Client: The target is a bacterial nucleotidyltransferase: MSRDTNLYLRDMVEACSRIAEYADGRDSADIFGDRKRRDAILWNLLVLGEAAKGVPADVRARFPAIEWRKIAGFRDVLAHGYFGLDEDIVWDVIENKLPGLLTLLRDAAV

The starting nanobody, numbered sequentially along the chain, is: QVQLQESGGGLVQAGGSLRLSCAASGSDFSDYFMGWYRQAPGKQREFVAISRGRYTMYAGSVKGRFTISRDNAKNTVYLQMNSLEPEDTAVYYCNVYNEDDDYWGQGTQVTVSA

This is the structural model for those sequences.
Amino acid sequence: MSRDTNLYLRDMVEACSRIAEYADGRDSADIFGDRKRRDAILWNLLVLGEAAKGVPADVRARFPAIEWRKIAGFRDVLAHGYFGLDEDIVWDVIENKLPGLLTLLRDAAV
Amino acid sequence: QVQLQESGGGLVQAGGSLRLSCAASGSDFSDYFMGWYRQAPGKQREFVAISRGRYTMYAGSVKGRFTISRDNAKNTVYLQMNSLEPEDTAVYYCNVYNEDDDYWGQGTQVTVSA
């Protein structure tokens, strides 16, 4: 595993960890009603998506349980400047997808 | 304490250019959003551009005409505004924020005459 690839995987781990921290103990209304916390979470989703694009295809193939294409799609969240934000989809990602993803990423970033 | 000092506003003819600056002091802001919002008379404050780390985002109405940049060593964010239109006339506010903090400048007037 190249040094650059390992740095991308670590960026993904850090982004997921920050989202979990910002969302911990809060519901959807708390998160999306606070511009600062909402933006911090959306920013880390962007970071996650951009870092995923940096991971080479051969490395991605070694971890097929990670949904690489869906993760790479997060980069568009801030690109639309809050236009058409689907809070339910973002909340589902935070609540139901990120915990498992974080576990998989930590194993990959060894 | 945190201070934000904006500069670079003024009067310009349509098609012209201006460069706004916002110098932040009182903390290390390298891991904050730094950016620009604007408010025209009788309108709500609206997003213009933000930067954090290596990423930048723009409102659709300014994309391609405005460029945001940062100098983290100076805690300073810039907005280069080209191809200005009368609709760009507003008070432009520097905003420096993260999930906990939200700092606003006092604003700088930009007026674009036909």

Consultant: Every structure and outcome here comes from a prediction model, not from binding measurements.

Client: What does Y97W in CDR3 do?

Consultant: Predicted affinity increases greatly, and this design becomes the incumbent. The binder's Tyr97 lay against the target's Arg35 and Asp39, hydrogen bonding to the latter. Trp97 instead covers Lys36, Asp39 and Ala40, and the pose shifts. The binder's Tyr37 takes over the Arg35 contact and the Asp39 hydrogen bond, while its Tyr55 gains the target's Asp11. Contacts from binder Phe33 to target Asp39 and from Tyr55 to target Leu46 are lost. The broader ring probably suits this helical surface, with Tyr37 supplying the missing hydroxyl.

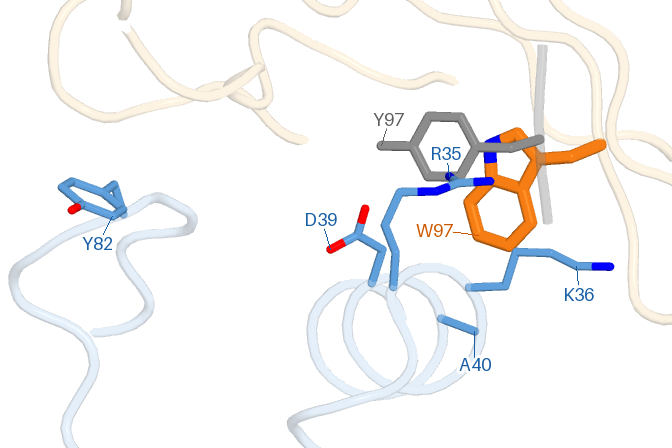
Y97W beside target Arg35, Lys36, Asp39, Ala40 and Tyr82, with the old side chain gray, the new one orange and target residues blue. The close-ups each come from a single predicted structure, whose polar contacts are dashed; the description keeps to bonds found in a majority of the models.

Client: With Trp97 in place, what about F33P in CDR1 and R54S in CDR2?

Consultant: The pair is expected to reduce affinity sharply. In the incumbent, Phe33 rests against the target's Ala40 and Trp43, and Arg54 forms a salt bridge with its Asp11. The variant cannot be placed reliably, so its contacts are unknown. Proline removes an aromatic ring and serine a charge, and either could be responsible.

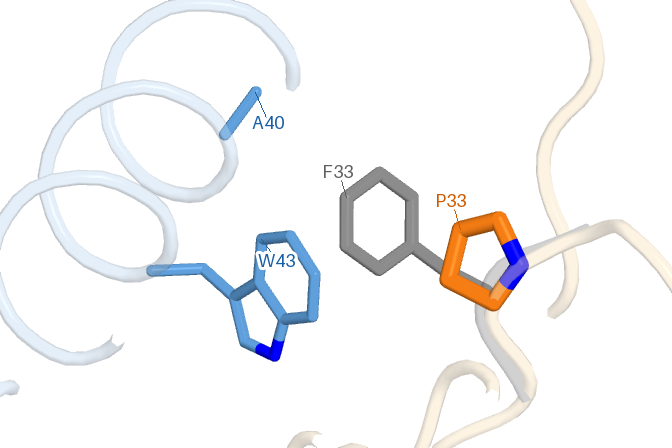
F33P, overlaid on the earlier pose, with target Ala40 and Trp43.

Client: And D100I in CDR3?

Consultant: Predicted affinity decreases steeply, and the incumbent stays. Asp100 only grazes the target's Lys36, which hardly explains why the isoleucine design has no dependable binding mode. The aspartate may complement the positive charge nearby or help shape the loop.

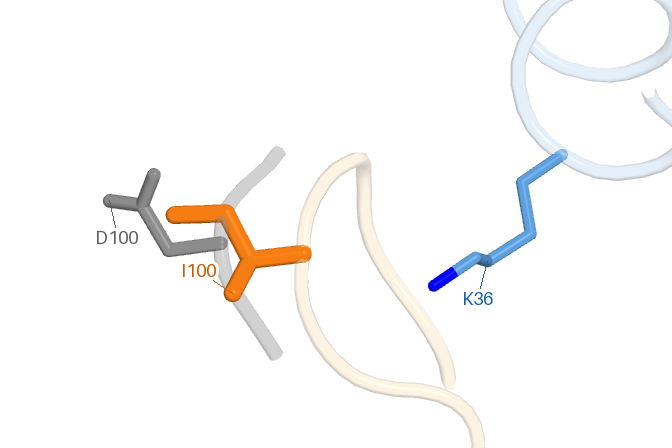
D100I next to target Lys36.

Client: How does Y55E in CDR2 fare alongside W97D?

Consultant: A large decrease in affinity is predicted. Tyr55 hydrogen bonds to the target's Asp11 and also lies against Trp43, Val47 and Glu50, while Trp97 covers Lys36, Asp39 and Ala40. With both replaced, the position of the nanobody becomes uncertain. Two rings give way to acids at sites that already hold target acids, so lost packing and repulsion are both plausible.

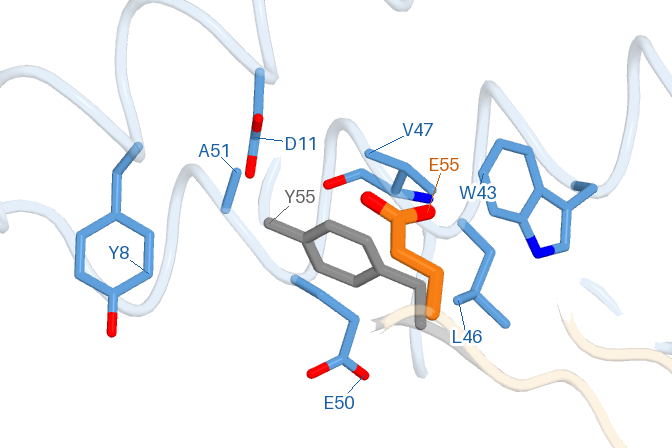
Y55E, overlaid on the earlier pose, with target Asp11, Trp43, Val47, Glu50 and their neighbors.

Client: What happens with M57L, also in CDR2?

Consultant: It is expected to reduce affinity greatly. Met57 nestles among the target's Leu42, Trp43 and Leu46, but the leucine design yields no trustworthy complex. Both residues are hydrophobic, so shape is the likely issue: a long, flexible methionine can bend into spaces that a branched leucine cannot.

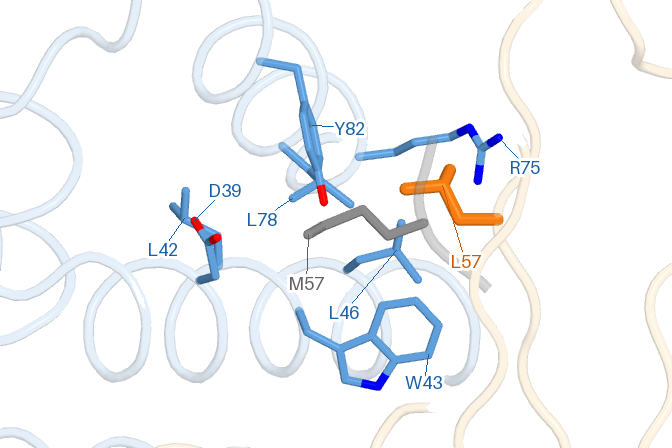
M57L among target residues including Leu42, Trp43, Leu46 and Leu78.

Client: Suppose R52T in CDR2 is combined with D100R.

Consultant: Predicted affinity decreases sharply. Arg52 leans on the target's Trp43, though it also sits near the like charge of Arg18. Threonine would relieve that repulsion but offer less surface, and Arg100 would put a positive charge near the target's Lys36. No clear arrangement emerges, and since a change at 100 alone was already costly, this says little about Thr52.

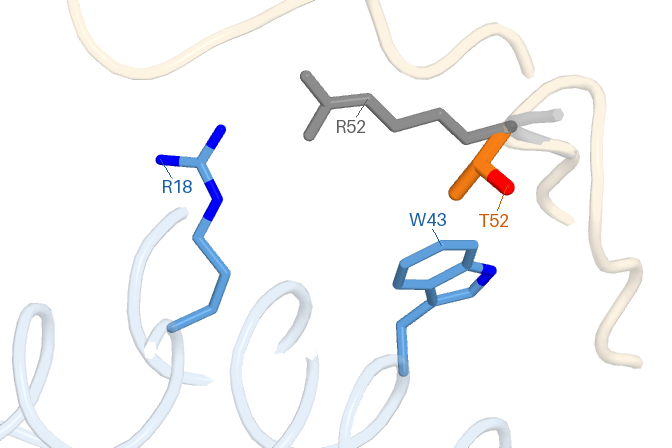
R52T, overlaid on the earlier pose, with target Arg18 and Trp43.

Client: What about F33L with D102S in CDR3?

Consultant: Here the expected reduction in affinity is large, with no well-defined complex to inspect. Leucine keeps position 33 hydrophobic but lacks the flat ring that meets the target's Ala40 and Trp43. Serine cannot reproduce the salt bridge to the target's Arg35 made by Asp102, which also touches Lys36. The two effects cannot be separated.

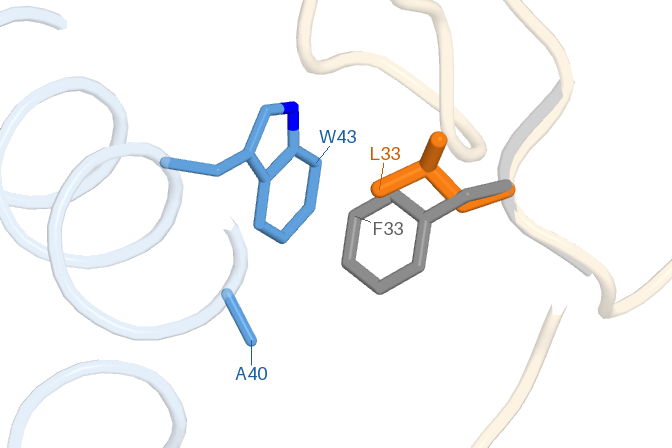
F33L, overlaid on the earlier pose, with target Ala40 and Trp43.

Client: And Y55P together with D101Y in CDR3?

Consultant: Predicted affinity decreases heavily, and the docking is unresolved. Proline lacks the ring and hydroxyl that Tyr55 presents to the target's Asp11, Trp43, Val47 and Glu50, and it constrains the backbone. Asp101 makes a backbone hydrogen bond with the target's Lys36. Tyrosine could in principle keep that, although its bulk might disturb the loop.

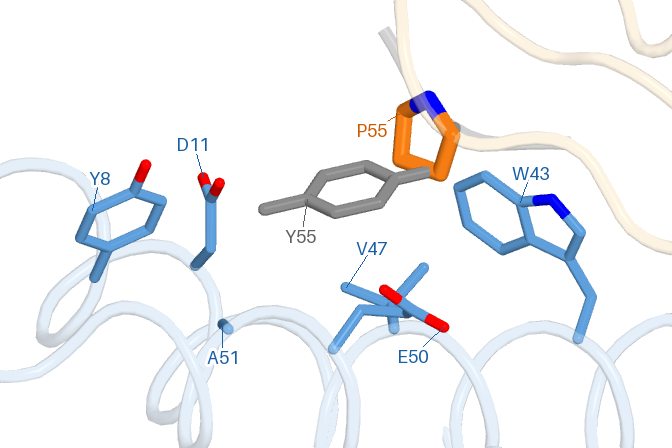
Y55P, overlaid on the earlier pose, with target Asp11, Trp43, Val47, Glu50 and their neighbors.

Client: What does A59E in CDR2 do?

Consultant: Predicted affinity is essentially unchanged, so the substitution is not kept. Ala59 has no consistent contact, whereas Glu59 reaches Gly81 and Tyr82 in a target loop and hydrogen bonds to the Tyr82 backbone. A like-charge approach between the binder's Lys63 and the target's Arg75 also disappears. The cost of stripping water from a carboxylate may cancel these gains.

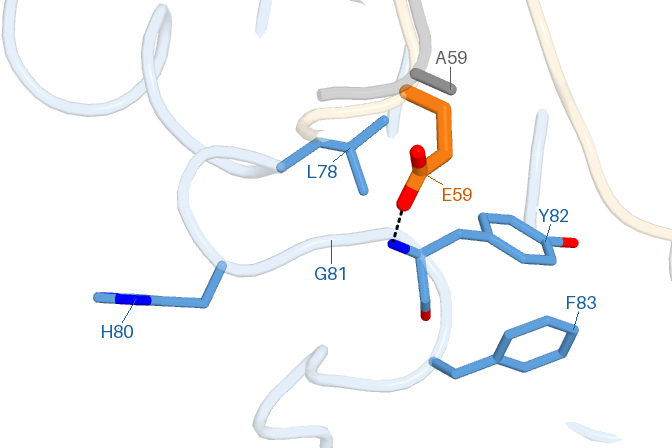
A59E beside target Leu78, His80, Gly81, Tyr82 and Phe83.

Client: How about D100W?

Consultant: Tryptophan there is expected to reduce affinity drastically. Again the only contact at stake is a glancing one with the target's Lys36, and again the variant finds no convincing placement. Isoleucine, arginine and tryptophan are all bulkier than aspartate and lack its negative charge, so either property could matter.

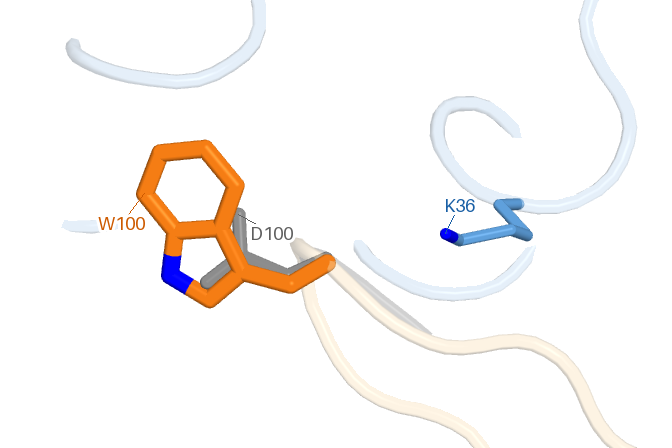
D100W next to target Lys36.

Client: What comes of Y55V with D102E?

Consultant: There is a large decrease in predicted affinity, and the binding mode is unclear. Valine cannot hydrogen bond through its side chain to the target's Asp11, and is probably too short to span Trp43, Val47 and Glu50. Glu102 keeps the charge that pairs with the target's Arg35, so Val55 is the likelier cause, though this design cannot establish that.

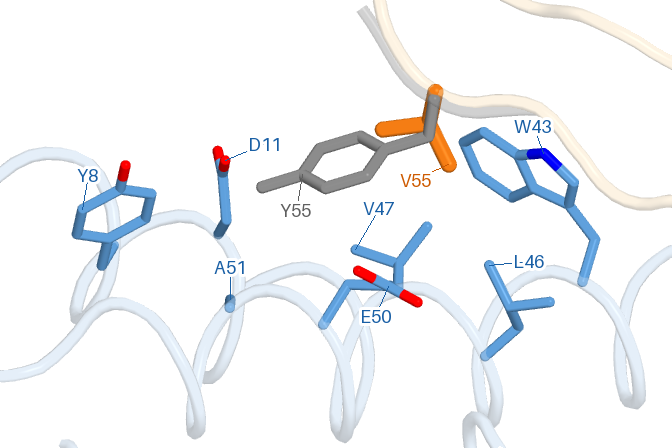
Y55V, overlaid on the earlier pose, with target Asp11, Trp43, Val47, Glu50 and their neighbors.

Client: Consider E99Q in CDR3.

Consultant: Predicted affinity decreases greatly. Glu99 forms a salt bridge with the target's Arg18, lies against and hydrogen bonds to Tyr22, and makes a backbone hydrogen bond with Lys36. Glutamine has nearly the same shape, yet gives no reliable complex, which suggests that the negative charge helps here.

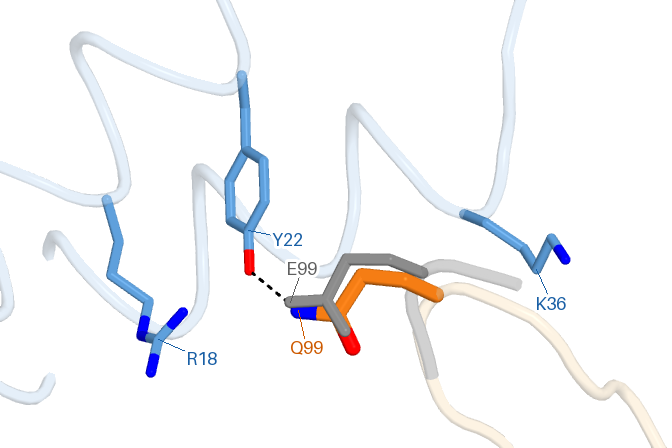
E99Q with target Arg18, Tyr22 and Lys36.

Client: And E99L?

Consultant: It is expected to reduce affinity, though less severely. Leu99 touches the target's Tyr22 and Lys36 and keeps the backbone hydrogen bond, but loses the Arg18 salt bridge and the Tyr22 hydrogen bond. The binder's Asp101 also loses its bond with Lys36. Nonpolar contact may partly compensate, but the contacts do not really explain why leucine fares better than glutamine.

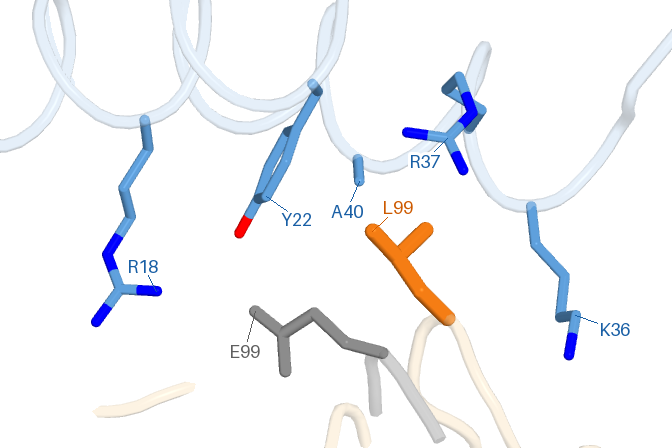
E99L with target Arg18, Tyr22, Lys36, Arg37 and Ala40.

Client: What about F33V with E99D?

Consultant: Together they are expected to reduce affinity sharply, leaving the complex poorly defined. Valine offers the target's Ala40 and Trp43 much less surface than Phe33 does. Aspartate keeps the charge at 99 but has less reach toward the target's Arg18. Every design lacking Phe33 so far has suffered, though each carries a second substitution.

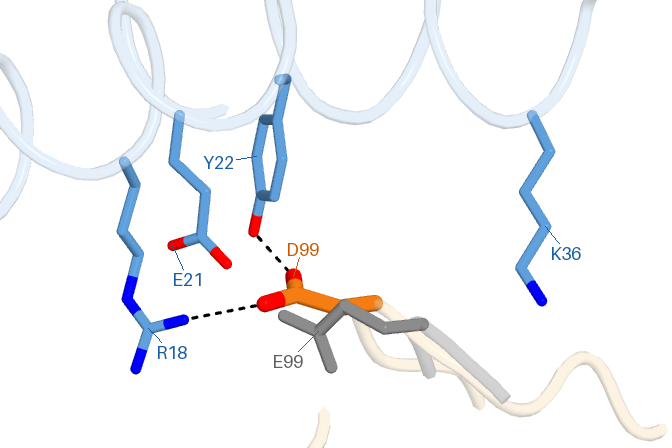
E99D with target Arg18, Glu21, Tyr22 and Lys36.

Client: And W97Q with E99T?

Consultant: Predicted affinity decreases by a wide margin, and no credible docking remains. Glutamine gives up the broad ring over the target's Lys36, Asp39 and Ala40, while threonine removes the acid facing Arg18 and Tyr22. Both positions have proved sensitive individually, so both may contribute.

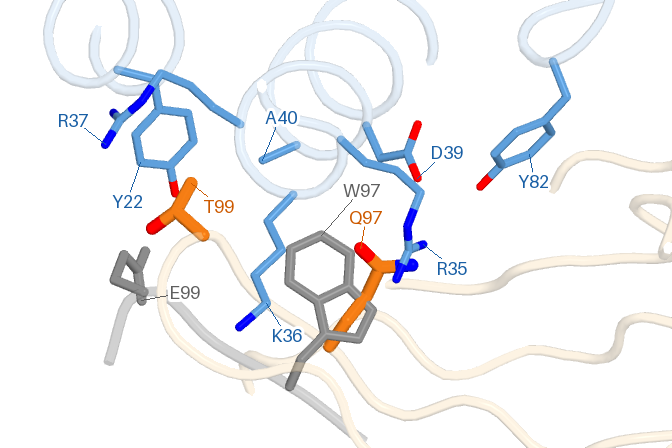
E99T and W97Q among target residues including Tyr22, Lys36, Asp39 and Ala40.

Client: What happens with A59L and E99D?

Consultant: This pair is expected to enhance affinity, and the design becomes the incumbent. Unlike alanine, Leu59 lies against the target's Gly81 and Tyr82, and the binder's framework Glu46 also gains contact with Tyr82. Asp99 loses the Arg18 salt bridge but keeps the Tyr22 contact and hydrogen bond, along with the backbone bond to Lys36.

Leucine may help by covering that loop without burying a charge, but neither substitution appears alone, so neither can take the credit. The salt bridge is evidently dispensable in this setting, which also casts suspicion on Val33 in the earlier pairing with Asp99.

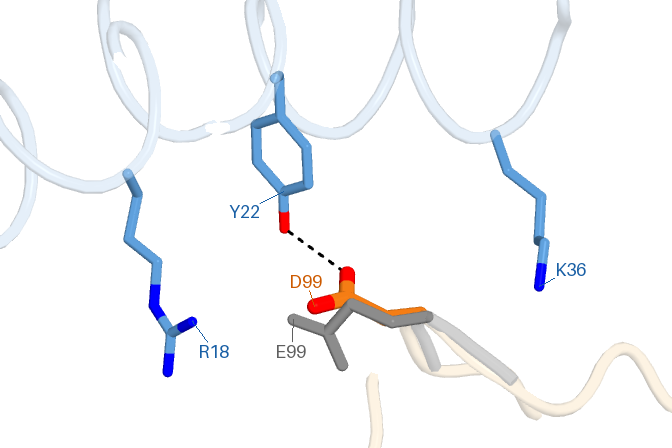
E99D with target Arg18, Tyr22 and Lys36.

Client: With Leu59 and Asp99 added, what does D102E do?

Consultant: Predicted affinity holds about steady, and the incumbent keeps Asp102. Glu102 preserves the salt bridge with the target's Arg35 and the contact with Lys36, although the binder's Asn95 loses its hydrogen bond to Arg35. Either acid seems to serve, which further implicates Val55 in the earlier pairing with Glu102.

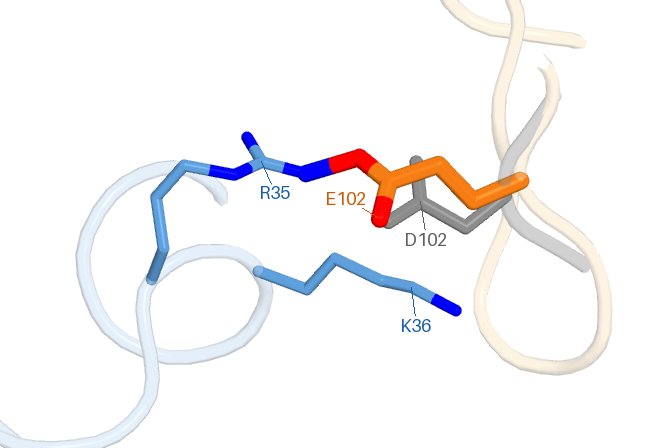
D102E with target Arg35 and Lys36.

Client: Which design is best overall?

Consultant: The one carrying Y97W, A59L and E99D. Its predicted affinity is far above that of the start, and its interface is modelled with confidence. Its sequence is: QVQLQESGGGLVQAGGSLRLSCAASGSDFSDYFMGWYRQAPGKQREFVAISRGRYTMYLGSVKGRFTISRDNAKNTVYLQMNSLEPEDTAVYYCNVWNDDDDYWGQGTQVTVSA

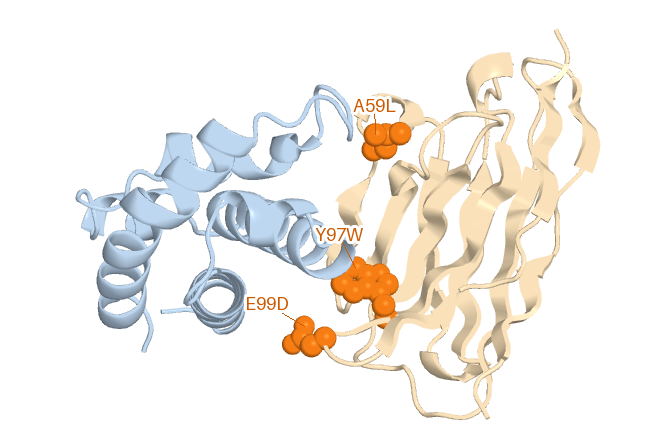
The whole final complex, with the target pale blue, the binder pale orange and side chains that differ from the start as orange spheres.

Client: So what does this target want from a binder?

Consultant: The predictions favor tryptophan at binder position 97 over the target's Lys36, Asp39 and Ala40, supported by the binder's Tyr37 at Arg35 and Asp39. Around the target's Trp43, they favor a flexible methionine at 57 and aromatic rings at 33 and 55, although the evidence for those rings comes from paired substitutions. The same caution applies to keeping the binder's Arg52 against Trp43 and Arg54 opposite Asp11.

CDR3 does best when acidic, with a carboxylate at 99 hydrogen bonding to the target's Tyr22, aspartate at 100, and either acid at 102 facing Arg35. Leucine at 59 suits the target's Gly81 and Tyr82, at least alongside Asp99.

The predictions argue against shrinking the aromatic residues, putting leucine at 57, neutralizing 99 or placing bulky hydrophobic residues at 100, even though that position makes almost no contact.